A helical minibinder for an MftR C-terminal domain

Our target is an MftR C-terminal domain-containing protein from Kutzneria: MDVPPEVLARLDTIGSALPPLLKAEFEHERDIVLREAATATTTTSLTVLVAKWHGVAAAEARDPGISHRILAETAELLAKEGSGLES

Our starting binder has 94 residues: NDDEDVSEAELRLFRVIAKIILKLLLYMFGENASAEVIKHYLKSQFPSFKNSELDLIVKHFLKVREGPSEENIENFKRAMEKALKRALKRKRAQ

A model of the two together, with the target as the first chain:
Amino acid sequence: MDVPPEVLARLDTIGSALPPLLKAEFEHERDIVLREAATATTTTSLTVLVAKWHGVAAAEARDPGISHRILAETAELLAKEGSGLES
Amino acid sequence: NDDEDVSEAELRLFRVIAKIILKLLLYMFGENASAEVIKHYLKSQFPSFKNSELDLIVKHFLKVREGPSEENIENFKRAMEKALKRALKRKRAQ
């Protein structure tokens, strides 16, 4: 299917609002979703992509550094559970 | 049959997964994503979950988003843990 130009413009706006590491991750996922959309019969993945990354960009704008803190907390939780899995 | 009961270690892992998923959902969808969008996201991440399990998780997530009380957070975690446990049991019953 053809992706509407308004959606493509929305994706560009989201990308411009992301810090570099998050922007790179967004562009990778965007390219996958857009490639799938070219042969898809639904727009569900595209809608989820826009909503997810809009939310991520908004979170970073409100609280710069939140993404790094979430990654650090996730790593701590996994490390703590890893040390306890043997018991 | 119940030959492959979920181990204590697996239950602890499910609790960690529930904590992580809640943090990620609040990060991505903490402001204004619809129940429909959140459900589709969760379906893509957990394709083995039943629709009823996804609906319950989304319901409790939205309550956490409205108010992150300890009760609402625990209800979300329990819904997530329940879905993980049931999905594992279904896989092992095959």
């Amino acid at each position: 299917m053809d992706v509407p130009p308004e959606v493509l413009a929305r994706l560009d706006t989201i990308g411009s609002a992301l810090p570099p590491l998050l922007k790179a991750e967004f562009e990778h996922e965007r390219d996958i979703v857009l490639r799938e959309a070219a042969t898809a019969t639904t727009t569900t993945s595209l809608t989820v992509l826009v909503a997810k990354w809009h939310g991520v960009a908004a979170a970073e704008a409100r609280d710069p550094g939140i993404s790094h803190r979430i990654l650090a907390e996730t790593a701590e939780l996994l490390a703590k559970e890893g040390s306890g899995l043997e018991s | 049959n119940d030959d492959e009961d979920v181990s204590e270690a697996e239950l602890r892992l499910f609790r960690v997964i529930a904590k992580i998923i809640l943090k990620l959902l609040l990060y991505m969808f903490g402001e204004n994503a619809s129940a429909e969008v959140i459900k589709h996201y969760l379906k893509s991440q957990f394709p083995s979950f039943k629709n009823s399990e996804l609906d319950l998780i989304v319901k409790h997530f939205l309550k956490v988003r409205e108010g992150p009380s300890e009760e609402n957070i625990e209800n979300f975690k329990r819904a997530m843990e329940k879905a993980l446990k049931r999905a594992l049991k279904r896989k092992r019953a095959q």

The site is helical, running from the target's Thr44 to Glu81, and mixes hydrophobic side chains with charged ones. The binder meets it with its first two helices and the loop between them. All structures and binding effects here are computed estimates that experiments would have to confirm. Every swap is in the binder, and each mutant is compared with the reference, our best design so far.

We begin in the second helix. Phenylalanine in place of Tyr41 likely makes a much looser binder. The ring still rests against the target's Val48 and adds Lys52, so the contacts don't explain the loss. The missing hydroxyl may matter, although it had no evident hydrogen bond to the target.

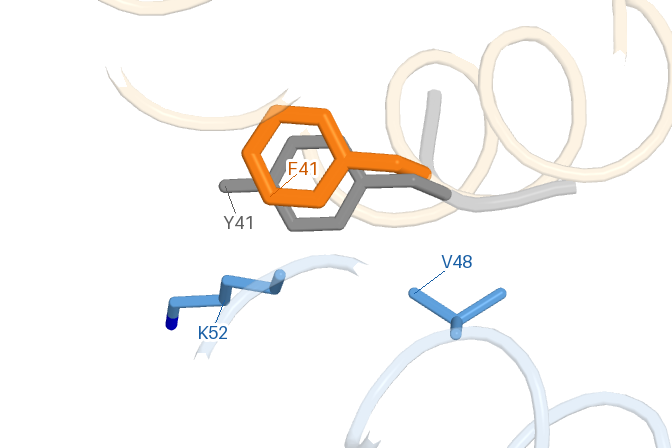
Phenylalanine in place of Tyr41 near Val48 and Lys52, with the old side chain gray, the new one orange and target residues blue. These views use one predicted model apiece and draw its polar contacts as dashes; the text follows the consensus of the predictions, so the two can differ.

Next come alanine in place of Met28 and isoleucine in place of Val37. Computationally, this mutant binds less favorably than the reference. Isoleucine presses more firmly on the target's Thr47 and Ala51, while alanine keeps Lys52 with less hydrophobic surface to offer. Either swap could be responsible.

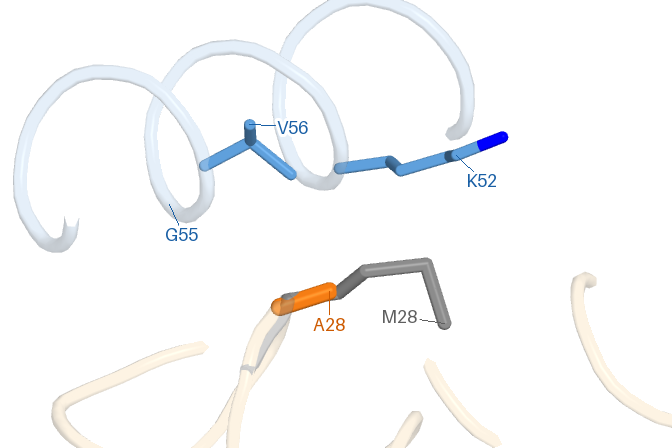
Alanine in place of Met28, by the target's Lys52, Gly55 and Val56.

With glycine in place of Arg12, arginine in place of Lys19, and leucine in place of both Met28 and Val37, predicted engagement is far worse. No reliable bound arrangement emerges. Glycine cannot make the old salt bridge to the target's Glu81 and tends to destabilize helices, but we cannot single it out.

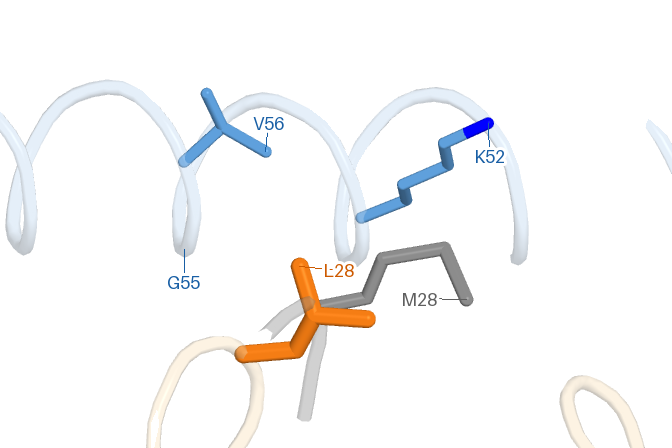
Leucine in place of Met28, by the target's Lys52, Gly55 and Val56.

A mutant with phenylalanine in place of Leu24 and glutamate in place of Met28 is predicted to be much the weaker binder. Its position on the target is uncertain. Leucine only grazed the target's Ile70, and methionine lay against Lys52. Added bulk or a partly buried charge might be the trouble.

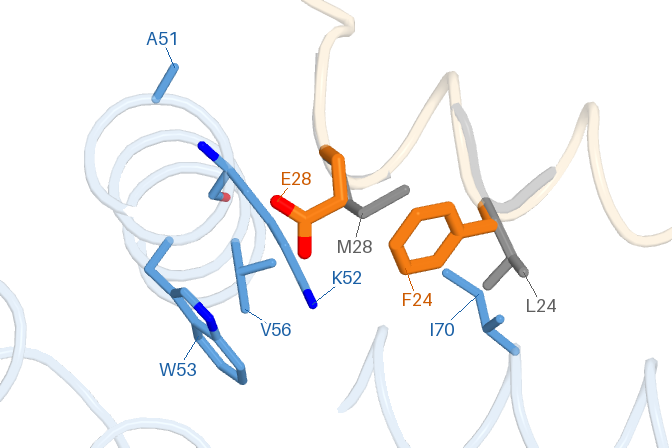
Phenylalanine in place of Leu24 and glutamate in place of Met28, laid onto the earlier pose near the target's Lys52 and Ile70.

Now serine in place of Asn1, with glutamine in place of Ser44: a probable improvement. Position 1 stays clear of the target, but the longer glutamine begins to reach its Ser45 and Val48, making that swap the likelier contributor. We carry both into the new reference.

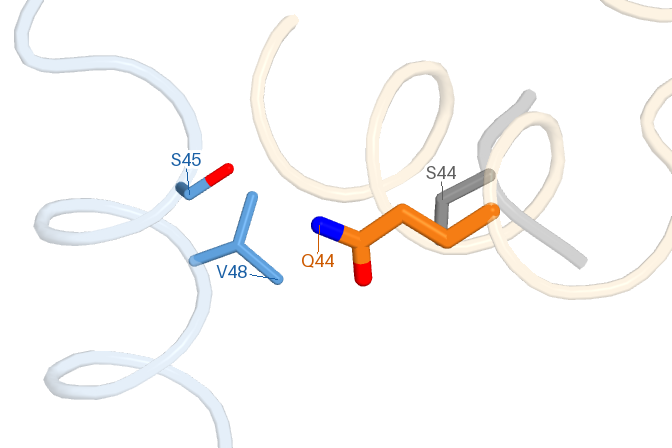
Glutamine in place of Ser44, by the target's Ser45 and Val48.

Phenylalanine in place of Leu13, in the first helix, likely makes the binder neither tighter nor looser. The ring meets the target's Glu81, where leucine had no lasting contact. An acidic residue is presumably an unrewarding partner for it, and we keep leucine.

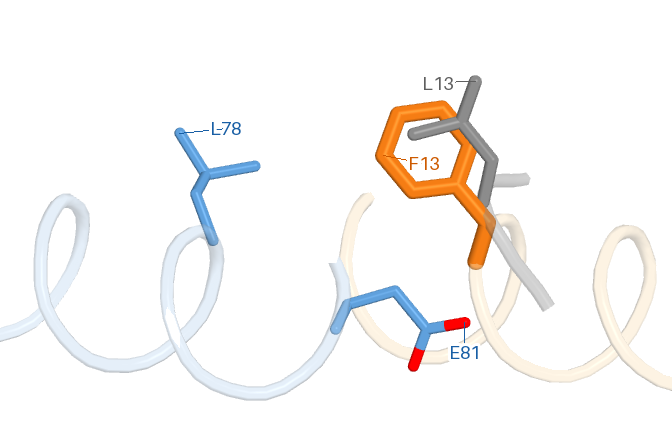
Phenylalanine in place of Leu13, by the target's Leu78 and Glu81.

Computationally, the binder with leucine in place of Phe29 and phenylalanine in place of Tyr41 binds far less favorably. The original rings covered the target's Ala51, Lys52 and Val48, and now no convincing complex forms. The position 41 swap was costly alone, so we learn little about leucine.

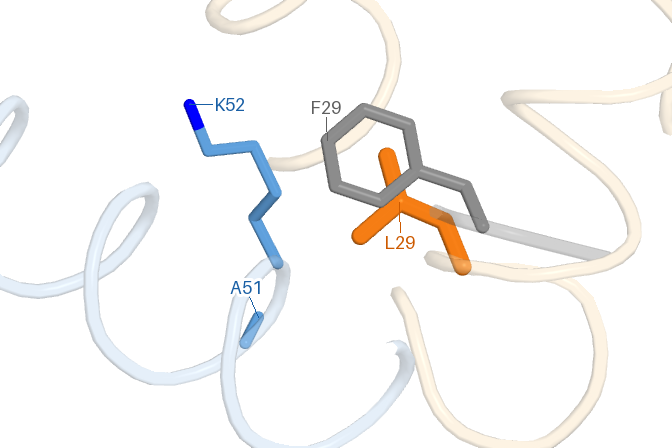
Leucine in place of Phe29, by the target's Ala51 and Lys52.

With tyrosine in place of Arg12, leucine in place of Ile20, phenylalanine in place of Tyr27 and lysine in place of Met28, modelled engagement is far worse. The binder finds no dependable placement. Phenylalanine cannot hydrogen bond to the target's Ser67, lysine brings like charge toward Lys52, and leucine reshapes the residue facing Thr74, Leu77 and Leu78. Any of the swaps might contribute.

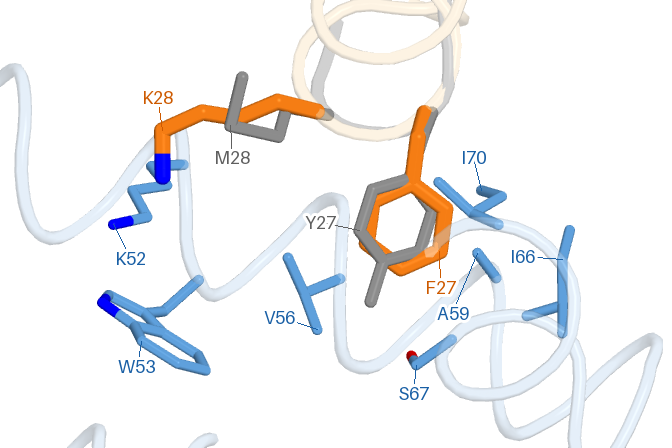
Phenylalanine in place of Tyr27 and lysine in place of Met28, laid onto the earlier pose near the target's Lys52, Val56 and Ser67.

The mutant with glutamate in place of Tyr41 is expected to be far weaker, and its bound position is unresolved. A carboxylate is a poor cover for the target's hydrophobic Val48. Since phenylalanine also fared badly, this spot seems to want both ring and hydroxyl.

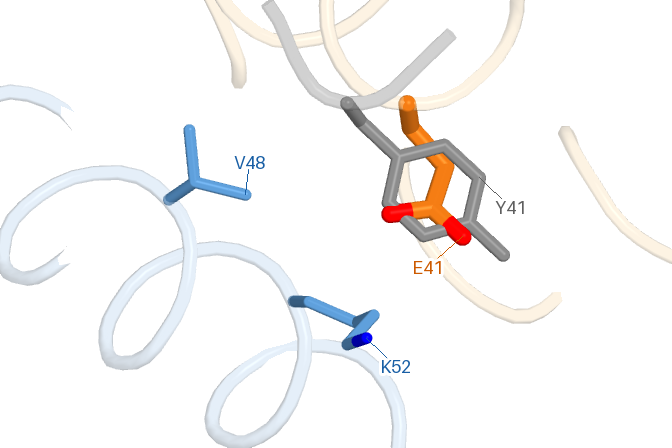
Glutamate in place of Tyr41, by the target's Val48 and Lys52.

Isoleucine in place of Tyr27, in the first helix: probably a large impairment. It retains the target's Val56, Ile66 and Ile70 but gives up Ala59 and Ser67, hydrogen bond included. Losing that reach with nothing to compensate may explain the result.

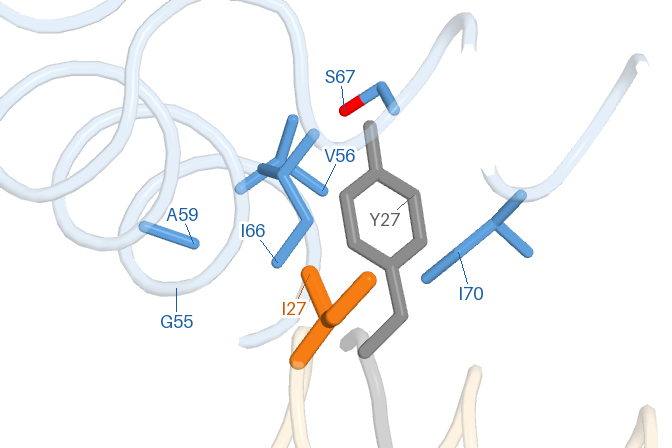
Isoleucine in place of Tyr27, among the target's Val56, Ala59, Ile66, Ser67 and Ile70.

One position along, isoleucine in place of Met28 likely makes a far looser binder. Both residues lie against the target's Lys52, so the contacts offer no explanation. Perhaps a side chain branched so close to the backbone fits poorly here.

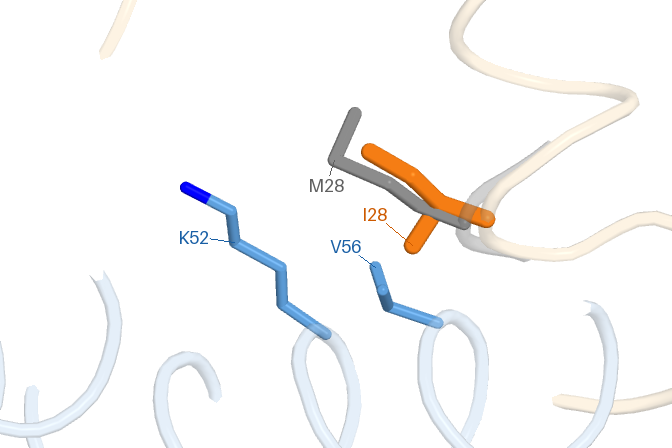
Isoleucine in place of Met28, by the target's Lys52 and Val56.

Computationally, alanine in place of His40 binds more favorably than the reference. Histidine leaned on the target's Thr44, whereas alanine just brushes Thr44 and Val48, and the binder's Tyr27 loses the target's Ile66. Contacts alone don't account for the gain, but alanine may relieve crowding or steady the second helix. This becomes our reference.

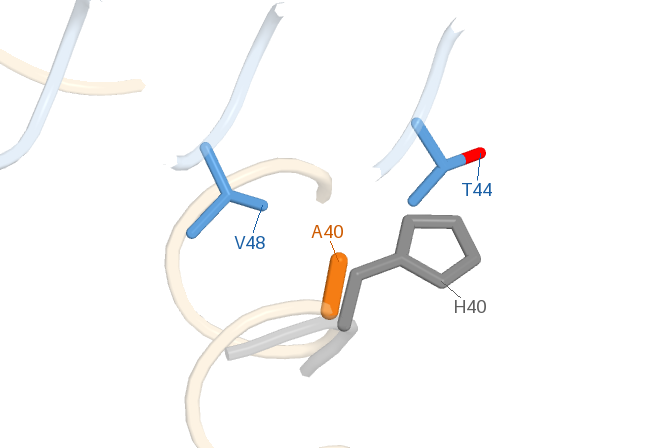
Alanine in place of His40, by the target's Thr44 and Val48.

With threonine in place of Arg12, predicted engagement is much worse. Arginine only skims the target's Glu81 and Leu85 in this reference, and threonine still skims Glu81. That small difference hardly explains the drop, though positive charge near Glu81, or arginine's greater liking for helices, could matter.

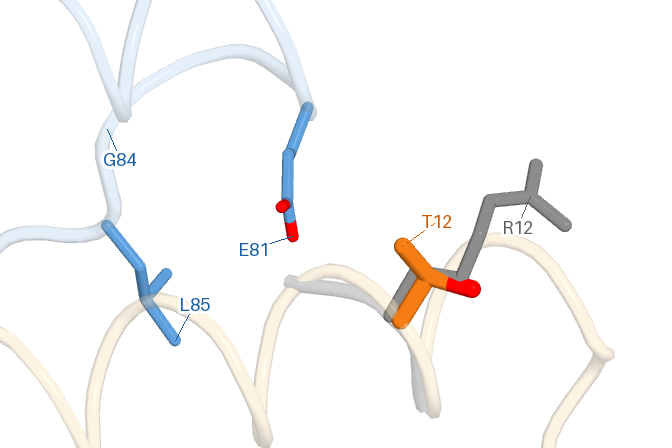
Threonine in place of Arg12, by the target's Glu81, Gly84 and Leu85.

The mutant with glutamine in place of Glu10 and arginine in place of Lys23 is modelled as neither stronger nor weaker. Position 10 stays off the interface. Arginine preserves the salt bridge to the target's Glu73 and adds Ile70, suggesting either positive side chain serves. The reference stands.

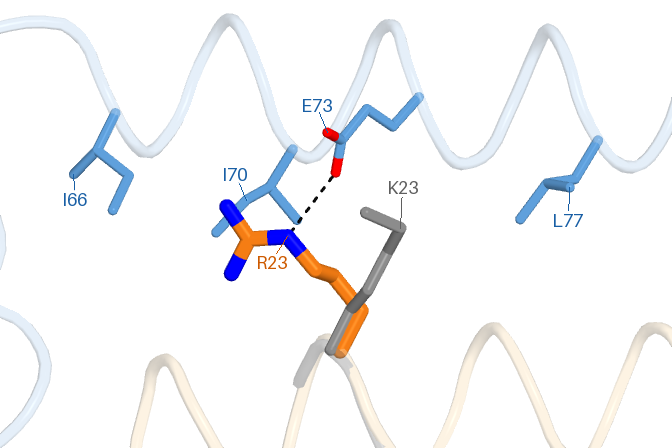
Arginine in place of Lys23, by the target's Ile70 and Glu73.

Now asparagine in place of Asp3, threonine in place of Val16, leucine in place of Tyr27 and tyrosine in place of Met28: a probable improvement. Position 3 makes no lasting contact. Threonine keeps the target's Leu77 and adds a hydrogen bond to Glu81. Leucine holds Ser67 and Ile70 but surrenders Val56, Ala59 and the hydrogen bond to Ser67, while the new tyrosine spans Lys52 and Val56. It looks as though one residue takes over Val56 from its neighbor, although no swap earns separate credit. All four enter the reference.

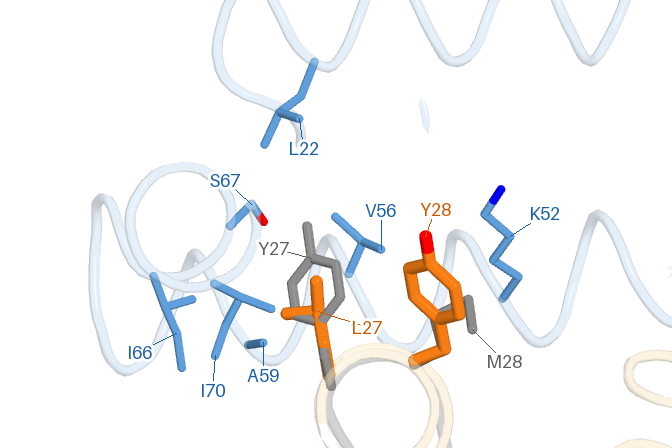
Leucine in place of Tyr27 and tyrosine in place of Met28, by the target's Lys52, Val56, Ser67 and Ile70.

Methionine in place of Ala9, histidine in place of Lys23, isoleucine in place of Leu27 and aspartate in place of Glu31 likely make a much looser binder. Methionine, like alanine, merely grazes the target's Glu81. Histidine loses Leu77 and the salt bridge to Glu73, isoleucine again misses Ser67, and the shorter aspartate keeps its salt bridge to Arg62 without nestling against it. These losses may add up.

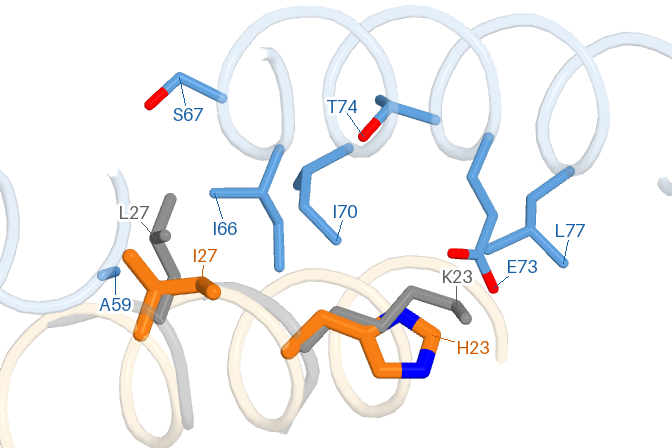
Isoleucine in place of Leu27 and histidine in place of Lys23, by the target's Ser67, Ile70, Glu73 and Leu77.

Computationally, methionine in place of Lys19 binds comparably to the reference. Both lie along the target's Leu77, and the binder's Lys23 picks up Thr74. Position 19 apparently contributes through its nonpolar length more than its charge. We keep lysine.

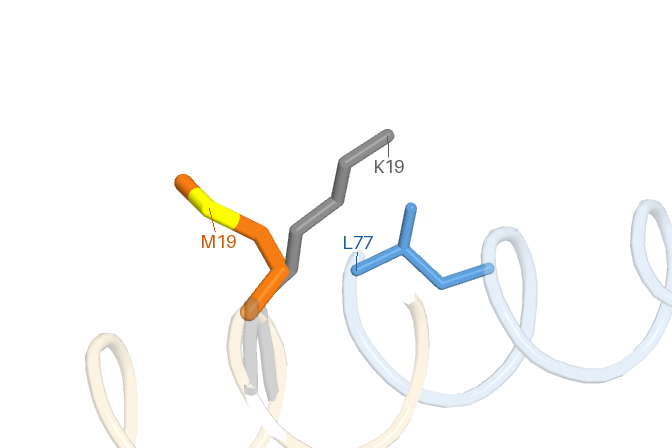
Methionine in place of Lys19, by the target's Leu77.

Our best design therefore carries Ser1, Asn3, Thr16, Leu27, Tyr28, Ala40 and Gln44. It has a confidently modelled interface and is predicted to bind far better than the start: SDNEDVSEAELRLFRTIAKIILKLLLLYFGENASAEVIKAYLKQQFPSFKNSELDLIVKHFLKVREGPSEENIENFKRAMEKALKRALKRKRAQ

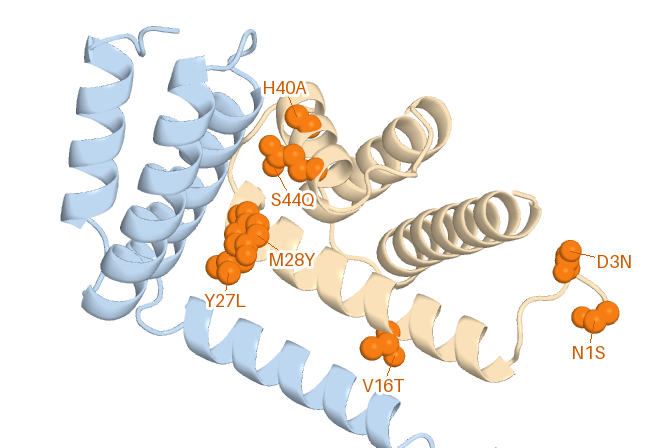
The final complex, with the target pale blue, the binder pale orange and side chains that differ from the start as orange spheres.

So what does this target want? The predictions favor a nonpolar strip along the binder's first helix: Lys19 or methionine, together with Ile20, over the target's Thr74, Leu77 and Leu78, then Leu27 on Ile70, accompanied by aromatic Tyr28 and Phe29 across Ala51, Lys52 and Val56. Polar partners flank it, with the binder's Thr16 bonding to Glu81, a long positive residue at 23 pairing with Glu73, and Glu31 pairing with Arg62. Several of these preferences rest on grouped swaps, and Ile20 and Phe29 were never varied alone.

In the second helix, the predictions favor tyrosine at 41 over the target's Val48, a small residue at 40, and glutamine at 44, which in the final model hydrogen bonds to the target's Ser45. They argue for keeping Arg12, and against isoleucine at 27 or 28 and phenylalanine or glutamate at 41.